User: What is the target, and where is the site?

Advisor: It is ApaG, a protein from Pseudomonadota. The site is mostly beta strand, with neighbouring loops and a short helix.

User: Here are the target and the starting antibody Fv, each chain numbered sequentially.

Target: MDSFTTKTYSEITHAIRVSATPFFIDEESSHEQSQYLWAYQIRIENLSPHEVQLKRRHWEILDAYGHKQLIDGDGIIGQQPTIKPGDAIEYTSSAPLPTPSGVMQGYYVMVSNTGEELEVTIPAFSLDSPYQARIIN

Starting design: VH: QVQLQQWGAGLLKPSETLSLTCGVYGESISDNDWSWVRQPPGKRLEWIGEISHSGSTDYHPSLKSRVTISLDMSKNQFSLNLTSVTAADTAVYFCARAVKELAYALDPWGQGTLVTVSS VL: DIQMTQSPSFVSASVGDRVTITCRASQGVGGYLAWYQQKPGKAPKLVIYAAKILQSGVPSRFSGSGSGTEFTLTISSLQPEDFATYYCQHSLEPRSFGQGTKLEIK

The two are predicted to dock like this:
Amino acid sequence: MDSFTTKTYSEITHAIRVSATPFFIDEESSHEQSQYLWAYQIRIENLSPHEVQLKRRHWEILDAYGHKQLIDGDGIIGQQPTIKPGDAIEYTSSAPLPTPSGVMQGYYVMVSNTGEELEVTIPAFSLDSPYQARIIN
Amino acid sequence: QVQLQQWGAGLLKPSETLSLTCGVYGESISDNDWSWVRQPPGKRLEWIGEISHSGSTDYHPSLKSRVTISLDMSKNQFSLNLTSVTAADTAVYFCARAVKELAYALDPWGQGTLVTVSS
Amino acid sequence: DIQMTQSPSFVSASVGDRVTITCRASQGVGGYLAWYQQKPGKAPKLVIYAAKILQSGVPSRFSGSGSGTEFTLTISSLQPEDFATYYCQHSLEPRSFGQGTKLEIK
């Protein structure tokens, strides 16, 4: 039952580390209604010597039917935080899905204090649940 | 930070059309879904309907024949029209942002508009 | 349509008390449950979403729990600013709200 424990995915782009940790919200009615839900925690760490501001987010969510959903929006749900060199921010959000498994990936668009626009990768991470089909090796 | 501000006429006679507008500030209206909710005096909140960022609408079945929700991308606004009002439609009306990443919870809300339908 | 029933309808409590409000759905809502706080003359504010996730900027004394058809909102140490009416809401189609729980501080 608990073989779908938390796992942290991480990637560094332009000296910015993005880490994602998904958590399945285990509800029997989710399976009965095909309305699955995950929480995910994002940590964004500025390892660069420059202050950066998060301007936009882009997500690609792929479900088990192969259907892709795109999210493209300002900041982190409308907030555009600034991250000083050596600092980090964290936030939690959620991902509804019609299937018991899927994959999320994407990027943030950030602007440095030098005016440079940066595309910062969000690592691809799996959305796993106890109800999903087994992965074929 | 995202803010919603709403406006429209607050006093109506029976059979008139309720018309409210919600302005979205700090975010493009194309980024989320948008709901209308009402609260009759002293009563629970009642969801009216919502419009997706793509323009698809979904209305509460009890109101579907009278409700139209529309987007205006050029003004970054969305609106509510409710036809053939009666005293039962007297309520505070709220606009709200429906956010997929919050499990479709509503955040933030507009300031509310009291609409009174005279008897 | 999924009906939402809150209990109690009214709570009178003192600063520092632990307060629990219950929300029951007529059928499972798959974790698509939110809690809102509404003060008189104001719009609701989101407190909890996805049944258990605390909204950004909400004090940690608020927590959500529950599954299936029964959910709770808990305030672990009541503060004067927590006096309000609290609503649960499911975000399945069509959305619906509980009737509210009015919390008064003694």

Advisor: Binder residues carry a VH or VL label, and unlabelled ones belong to the target. Every structure and binding effect here is computed, not measured.

User: The first variant changes VH Val99 to Ile, VL Gly30 to Ala and VL Tyr49 to Val. Originally, they respectively graze Ile77, hydrogen-bond to Ser29 and Ser30, and hydrogen-bond to the Thr92 backbone. Is predicted binding worse than the start's?

Advisor: Yes, far worse, with no reliable pose. Valine cannot supply tyrosine's hydroxyl, and alanine may crowd the helix. The starting design stays.

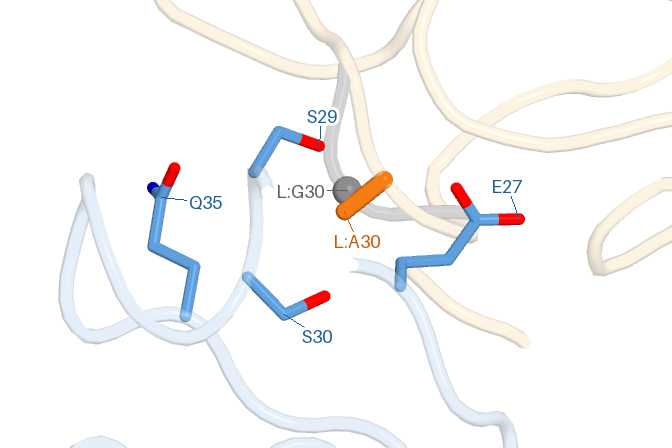
VL Gly30 to Ala is overlaid on the earlier pose near Ser29 and Ser30, with old side chains gray, new ones orange and target residues blue. Each close-up shows one of several predicted models, with close polar atoms joined by dashes; the text follows the consensus of the predictions, so the two can differ.

User: Next are VH Glu27 to Thr, VH Asp31 to Arg and VH Glu101 to Ser. The first brushes Asp74, the second pairs with Arg56, and the third pairs with Arg57 while its backbone bonds to Ser93 and Ser94. If built, would this beat the start?

Advisor: Probably not; it would fall far short. No dependable pose emerges, plausibly because both salt bridges lose their acids.

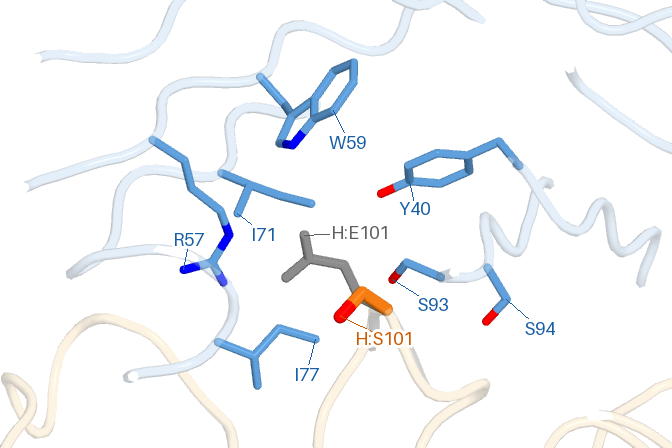
VH Glu101 to Ser is overlaid on the earlier pose near Arg57, Ser93 and Ser94.

User: Take VH Glu101 to Asp, VL Gln27 to Asn and VL Gly30 to Pro. VL Gln27 only skims Gln33, beside the helix contacts of VL Gly30. Which way does predicted affinity shift?

Advisor: Sharply downward, and the pose is uncertain. Aspartate keeps the charge but may not reach Arg57, while proline restricts the backbone and lacks an amide hydrogen.

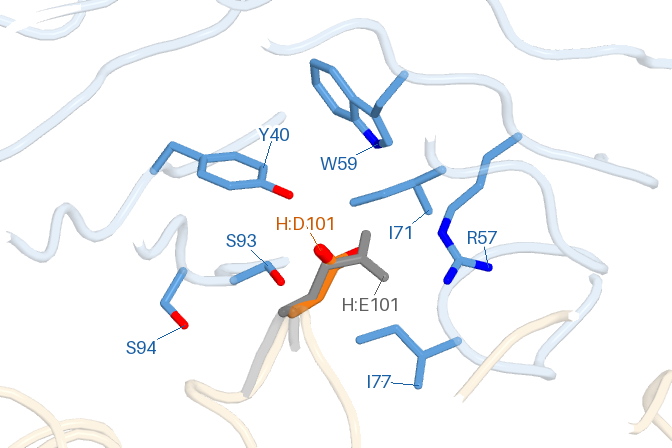
VH Glu101 to Asp is overlaid on the earlier pose near Arg57, Ile71 and Ile77.

User: Consider VH Asp31 to Asn and VL Gly28 to Glu. The aspartate pairs with Arg56, and the glycine's backbone bonds to Gln33. Is the target expected to be bound less tightly?

Advisor: Yes, much less tightly. The asparagine bonds to the Asp72 backbone, and the glutamate hardly meets Gln33. Despite new VL bonds to Glu27 and Glu28, contacts with Ser29, Tyr36 and Leu37 are lost, suggesting a disturbed fit.

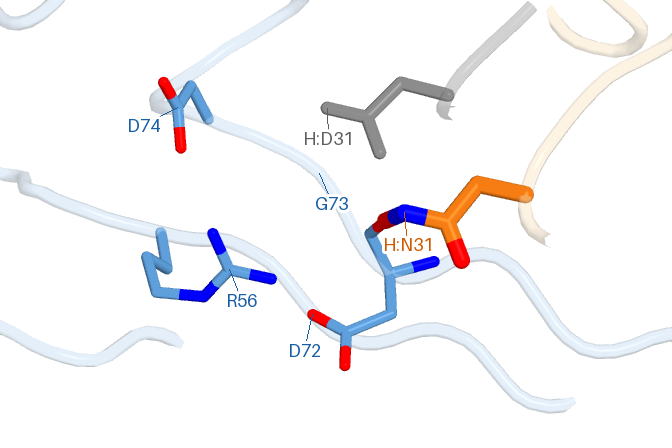
VH Asp31 to Asn is shown with Arg56, Asp72 and Asp74.

User: What about VL Gly28 to Ser and VL Gly31 to Arg? The first bonds to Gln33, and the second grazes Glu27 and Leu37. Is predicted binding worse?

Advisor: Yes, by a wide margin. The binder adopts another pose, with the serine near Pro85 and the arginine near like-charged Arg43. The original fit may lack room for these side chains.

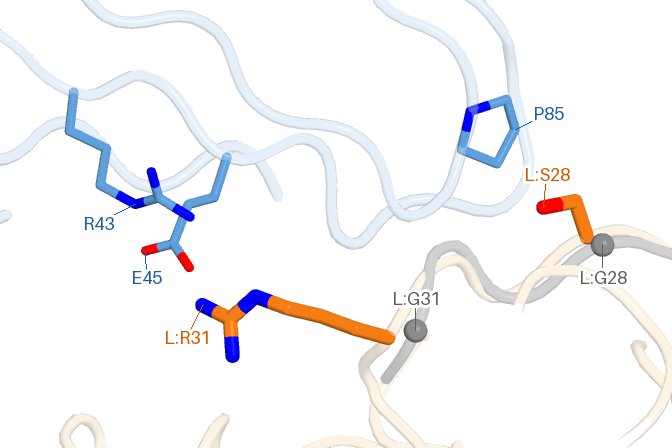
VL Gly31 to Arg and VL Gly28 to Ser appear near Arg43 and Pro85, with the old binder overlaid on the new pose.

User: Now VH Gly26 to Phe, VH Glu27 to Asp and VL Ile53 to Thr. Both VH residues brush Asp74, while the isoleucine rests against Ala39 and Thr92. Would this outdo the start?

Advisor: Probably not; it would be far weaker. The pose changes, and none of the new residues holds a steady contact. Losing the isoleucine's nonpolar packing may contribute.

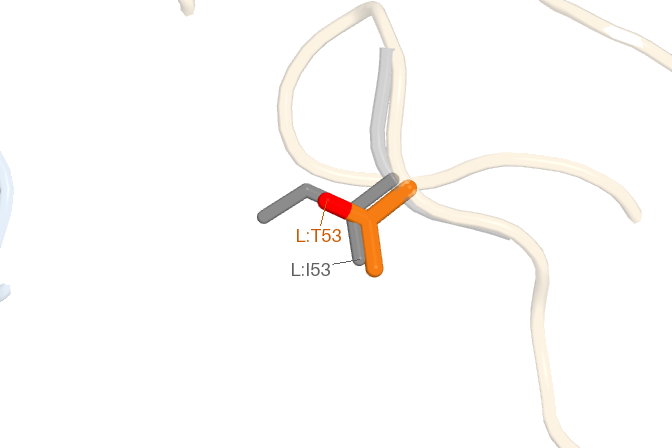
VL Ile53 to Thr appears with the old binder overlaid on the new pose and no target residue close enough to draw.

User: Take VH His53 to Lys and VH Lys100 to Phe. The histidine has no steady partner, while the lysine bonds to Gln69 and lies against Pro96. Where does predicted affinity go?

Advisor: Upward, making this the best design so far. VH Phe100 nestles against Ile61, Gln69, Ile71, Ala95 and Pro96, a largely nonpolar patch that likely suits a ring better than a charge. VH Lys53 bonds to the Leu70 backbone and may share the credit. VL Ser56 gains a bond to Gln79, though VH Asp31 loses its salt bridge.

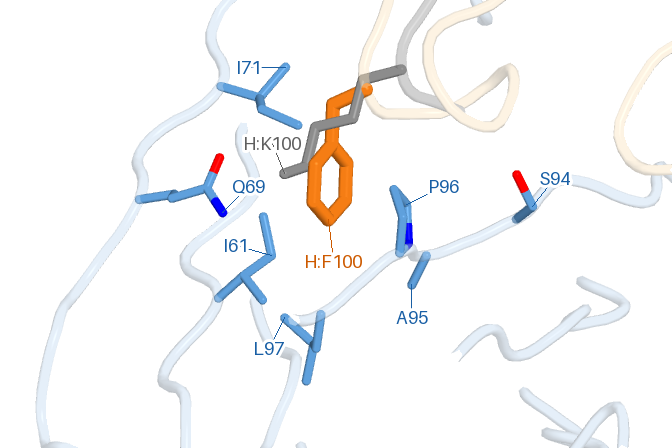
VH Lys100 to Phe is shown with Ile61, Gln69, Ile71, Ala95 and Pro96.

User: On that design come VH Asp31 to Glu, VL Leu92 to Gln and VL Glu93 to Pro. The aspartate now just grazes Asp72, the leucine leans on Gln35, and the glutamate has no steady contact. Is modelled binding less tight?

Advisor: No, tighter, and all three changes carry forward. VH Glu31 restores the Arg56 salt bridge, probably through its longer reach, and VL Gln92 hydrogen-bonds to Gln35. The proline has no steady partner, and VH Glu101 loses a bond to Trp59.

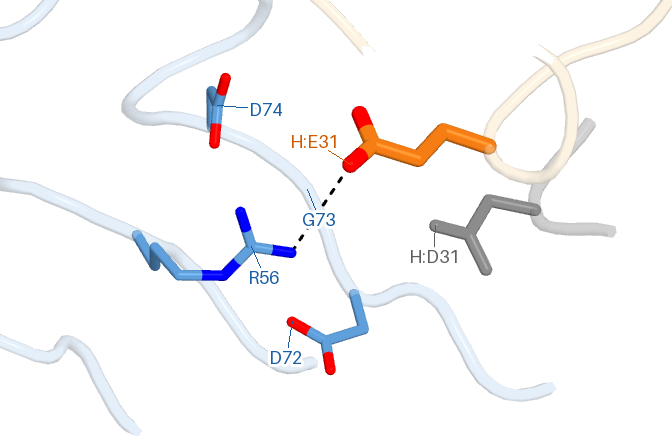
VH Asp31 to Glu is shown with Arg56, Asp72 and Asp74.

User: Next are VH Phe100 to Gly, VH Leu102 to Phe and VH Ala103 to Arg. They currently sit against the nonpolar patch, Ile77 and Leu37, respectively. Is predicted binding worse than the best design so far?

Advisor: Yes, far worse, without a trustworthy pose. Glycine likely leaves the patch bare, while arginine brings bulk and charge beside Leu37.

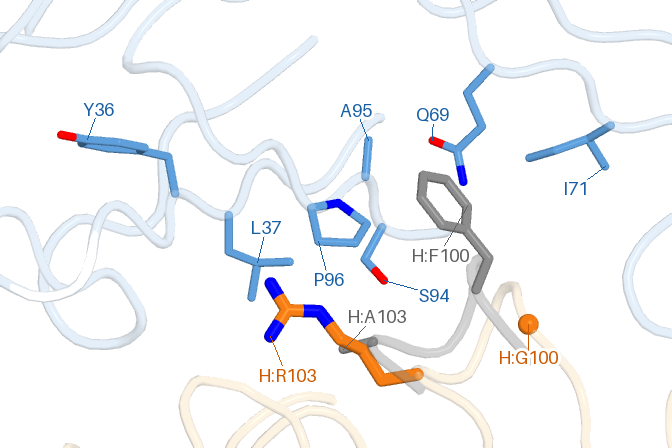
VH Phe100 to Gly and VH Ala103 to Arg are shown with Leu37, Ile71 and Pro96.

User: Consider VH Leu106 to Phe, VL Tyr32 to Phe and VL Arg95 to Lys. Only the tyrosine makes steady contact, touching Gln35, Leu37 and Pro96 and bonding to the Tyr36 backbone. If built, would this beat the best design so far?

Advisor: Most likely, yes, so all three are kept. VL Phe32 gives up the hydrogen bond but keeps the packing and extends it to Tyr36, suggesting the hydroxyl is dispensable. The other two still lack steady target contacts, so any contribution is presumably indirect.

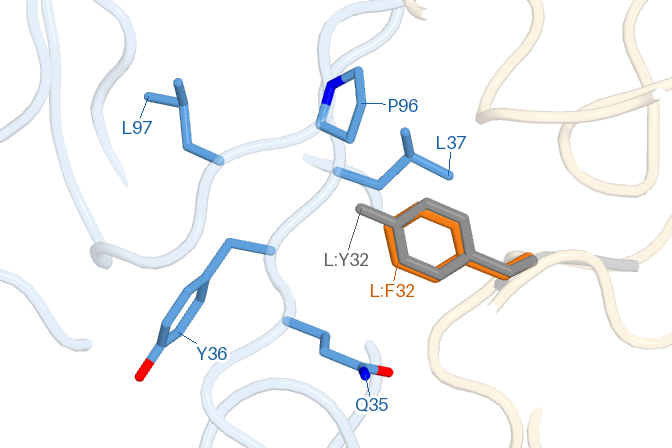
VL Tyr32 to Phe is shown with Gln35, Tyr36, Leu37 and Pro96.

User: Then come VH Phe100 to Tyr, VL Gly28 to Asp and VL Gln92 to Ala. At present they cover the nonpolar patch, skim Ser29 and Gln33, and press against Gln35, respectively. How does predicted affinity move?

Advisor: Downward, so the changes are dropped. The tyrosine keeps the packing and adds a bond to the Pro96 backbone. However, the aspartate sits near negative Glu28, the alanine scarcely reaches Gln35, and contacts with Ser29 and Tyr36 disappear. The VL changes may therefore be responsible.

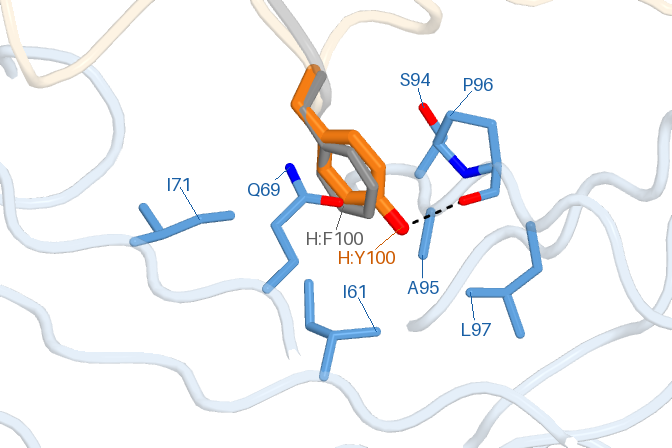
VH Phe100 to Tyr is shown with Ile61, Gln69, Ile71 and Pro96.

User: Take VH Phe100 to Gly, VL Gly30 to Val and VL Ile53 to Thr. Their current partners are the nonpolar patch, Ser29 and Thr92. Is the expected grip looser?

Advisor: Yes, much looser, and no pose is convincing. The variant likely sacrifices nonpolar packing while pushing a branched side chain toward the helix.

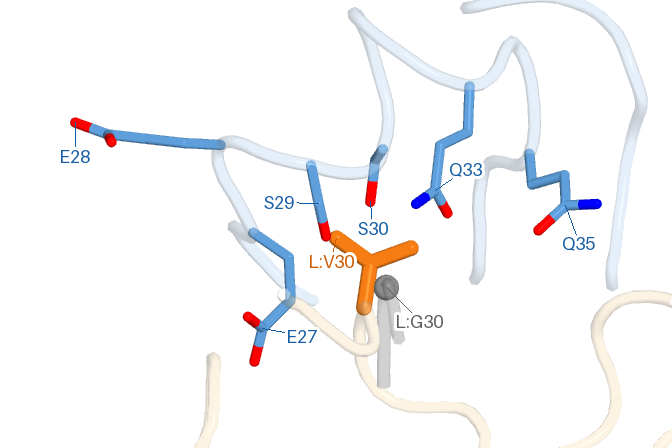
VL Gly30 to Val is overlaid on the earlier pose near Ser29, Ser30 and Gln33.

User: What about VH Phe100 to Ile, VH Leu102 to Phe and VL Ile53 to Arg, where the old residues meet the patch, Ile77 and Thr92? Is predicted binding worse?

Advisor: Yes, greatly, with no reliable pose. Both VH positions stay nonpolar, so shape may matter, though the arginine could equally be the cause.

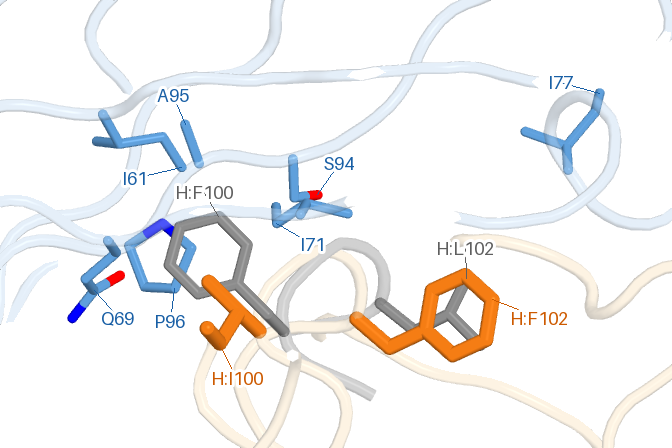
VH Phe100 to Ile and VH Leu102 to Phe are shown with Ile71, Ile77 and Pro96.

User: Now VH Phe100 to Ser, VL Gly28 to Ala and VL Gly30 to Arg. The ring covers the patch, and the glycines lie by Ser29. Would this surpass the best design so far?

Advisor: Probably not; it would trail badly. The serine only bonds to Gln69, and the alanine has no steady contact. The arginine reaches Gln33 and Gln35, and VL Lys52 pairs with Glu27, but these gains apparently cannot offset lost packing at the patch and Tyr36.

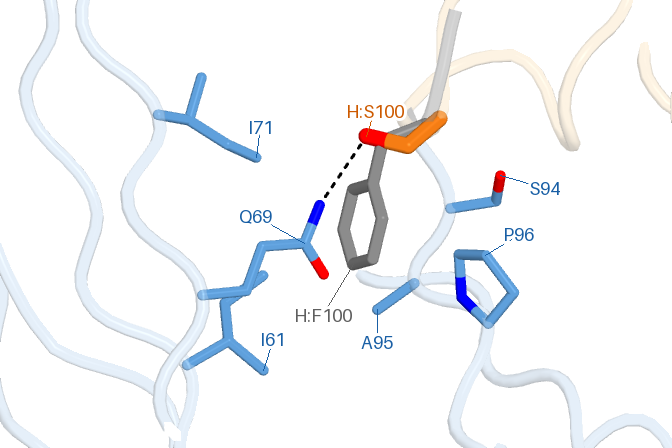
VH Phe100 to Ser is shown with Gln69, Ile71 and Pro96.

User: Consider VH Glu101 to Ile and VL Gly28 to Leu. The glutamate pairs with Arg57 and lies along Ile71 and Ile77, while the glycine skims the helix. Which direction does predicted affinity take?

Advisor: Steeply downward, leaving the pose unresolved. Isoleucine might suit the nonpolar neighbours but cannot balance Arg57's charge, and leucine may crowd the helix.

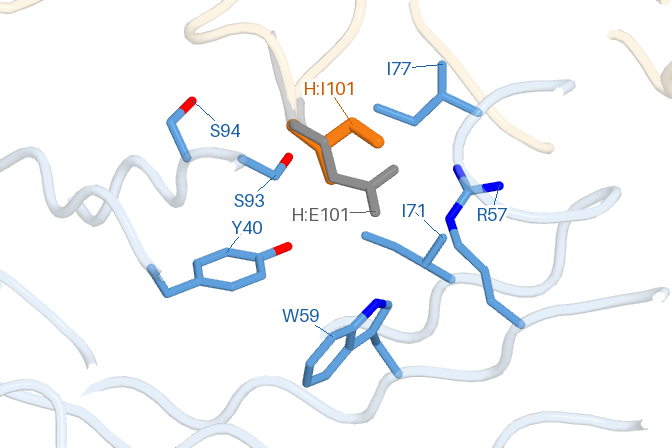
VH Glu101 to Ile is overlaid on the earlier pose near Arg57, Ile71 and Ile77.

User: Next are VH Glu101 to His, VH Ala103 to Gln and VL Gly28 to His. The old residues engage Arg57, touch Leu37 and Ser94, and graze the helix, respectively. Is modelled binding less tight?

Advisor: Yes, far less, and no credible pose forms. The salt bridge loses its acid, and two small residues become bulky, probably straining the fit.

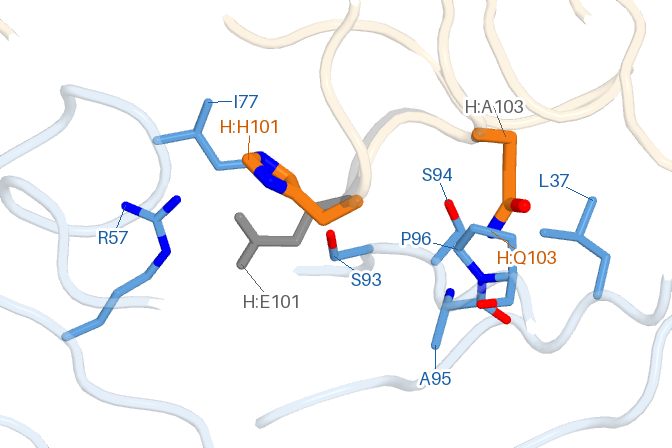
VH Glu101 to His and VH Ala103 to Gln are overlaid on the earlier pose near Leu37, Arg57 and Ser94.

User: Take VH Glu101 to Gln, VH Ala103 to Leu and VL Ala50 to Asn. Alongside those VH contacts with Arg57 and Leu37, VL Ala50 brushes Ile25, Leu37 and Ser94. Is predicted binding worse?

Advisor: Yes, far worse, again without a dependable pose. Glutamine keeps glutamate's length but not its charge, and both enlarged alanines may crowd Leu37.

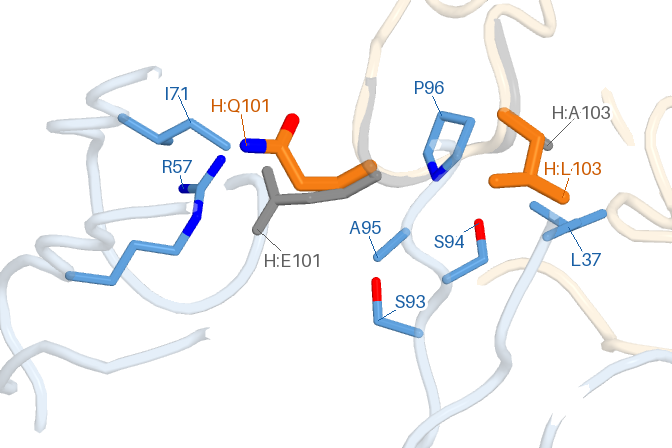
VH Glu101 to Gln and VH Ala103 to Leu are overlaid on the earlier pose near Leu37, Arg57 and Ser94.

User: Which design is best overall?

Advisor: It combines VH Glu31, Lys53, Phe100 and Phe106 with VL Phe32, Gln92, Pro93 and Lys95. It is predicted to bind far better than the start, with a confidently modelled interface.

Final design: VH: QVQLQQWGAGLLKPSETLSLTCGVYGESISENDWSWVRQPPGKRLEWIGEISKSGSTDYHPSLKSRVTISLDMSKNQFSLNLTSVTAADTAVYFCARAVFELAYAFDPWGQGTLVTVSS VL: DIQMTQSPSFVSASVGDRVTITCRASQGVGGFLAWYQQKPGKAPKLVIYAAKILQSGVPSRFSGSGSGTEFTLTISSLQPEDFATYYCQHSQPPKSFGQGTKLEIK

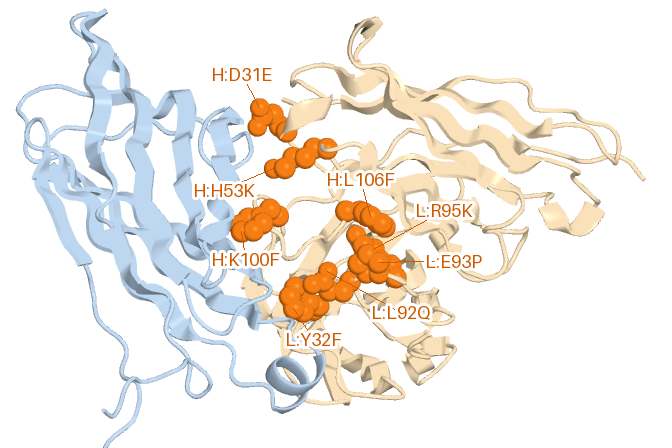
The final complex shows the target in pale blue, the binder in pale orange and side chains that differ from the start as orange spheres.

User: What does this target want from a binder?

Advisor: The predictions favor a VH CDR3 with phenylalanine at VH 100 on the nonpolar patch and glutamate at VH 101, pairing with Arg57 and backbone-bonded to Ser93 and Ser94. VH Leu102, a small VH Ala103 and VH Tyr104 add packing against Ile77, Leu37 and Pro96.

In VL, they favor Phe32 against the target's Gln35 to Leu37 stretch, Tyr49 and Ile53 at the target's Thr92, and Gln92 at its Gln35.

They disfavor replacing VH Glu101, giving up the ring at VH 100, enlarging VH Ala103, or adding side chains at VL Gly28 and VL Gly30. Because the changes always come in groups, each preference for a single position remains an inference.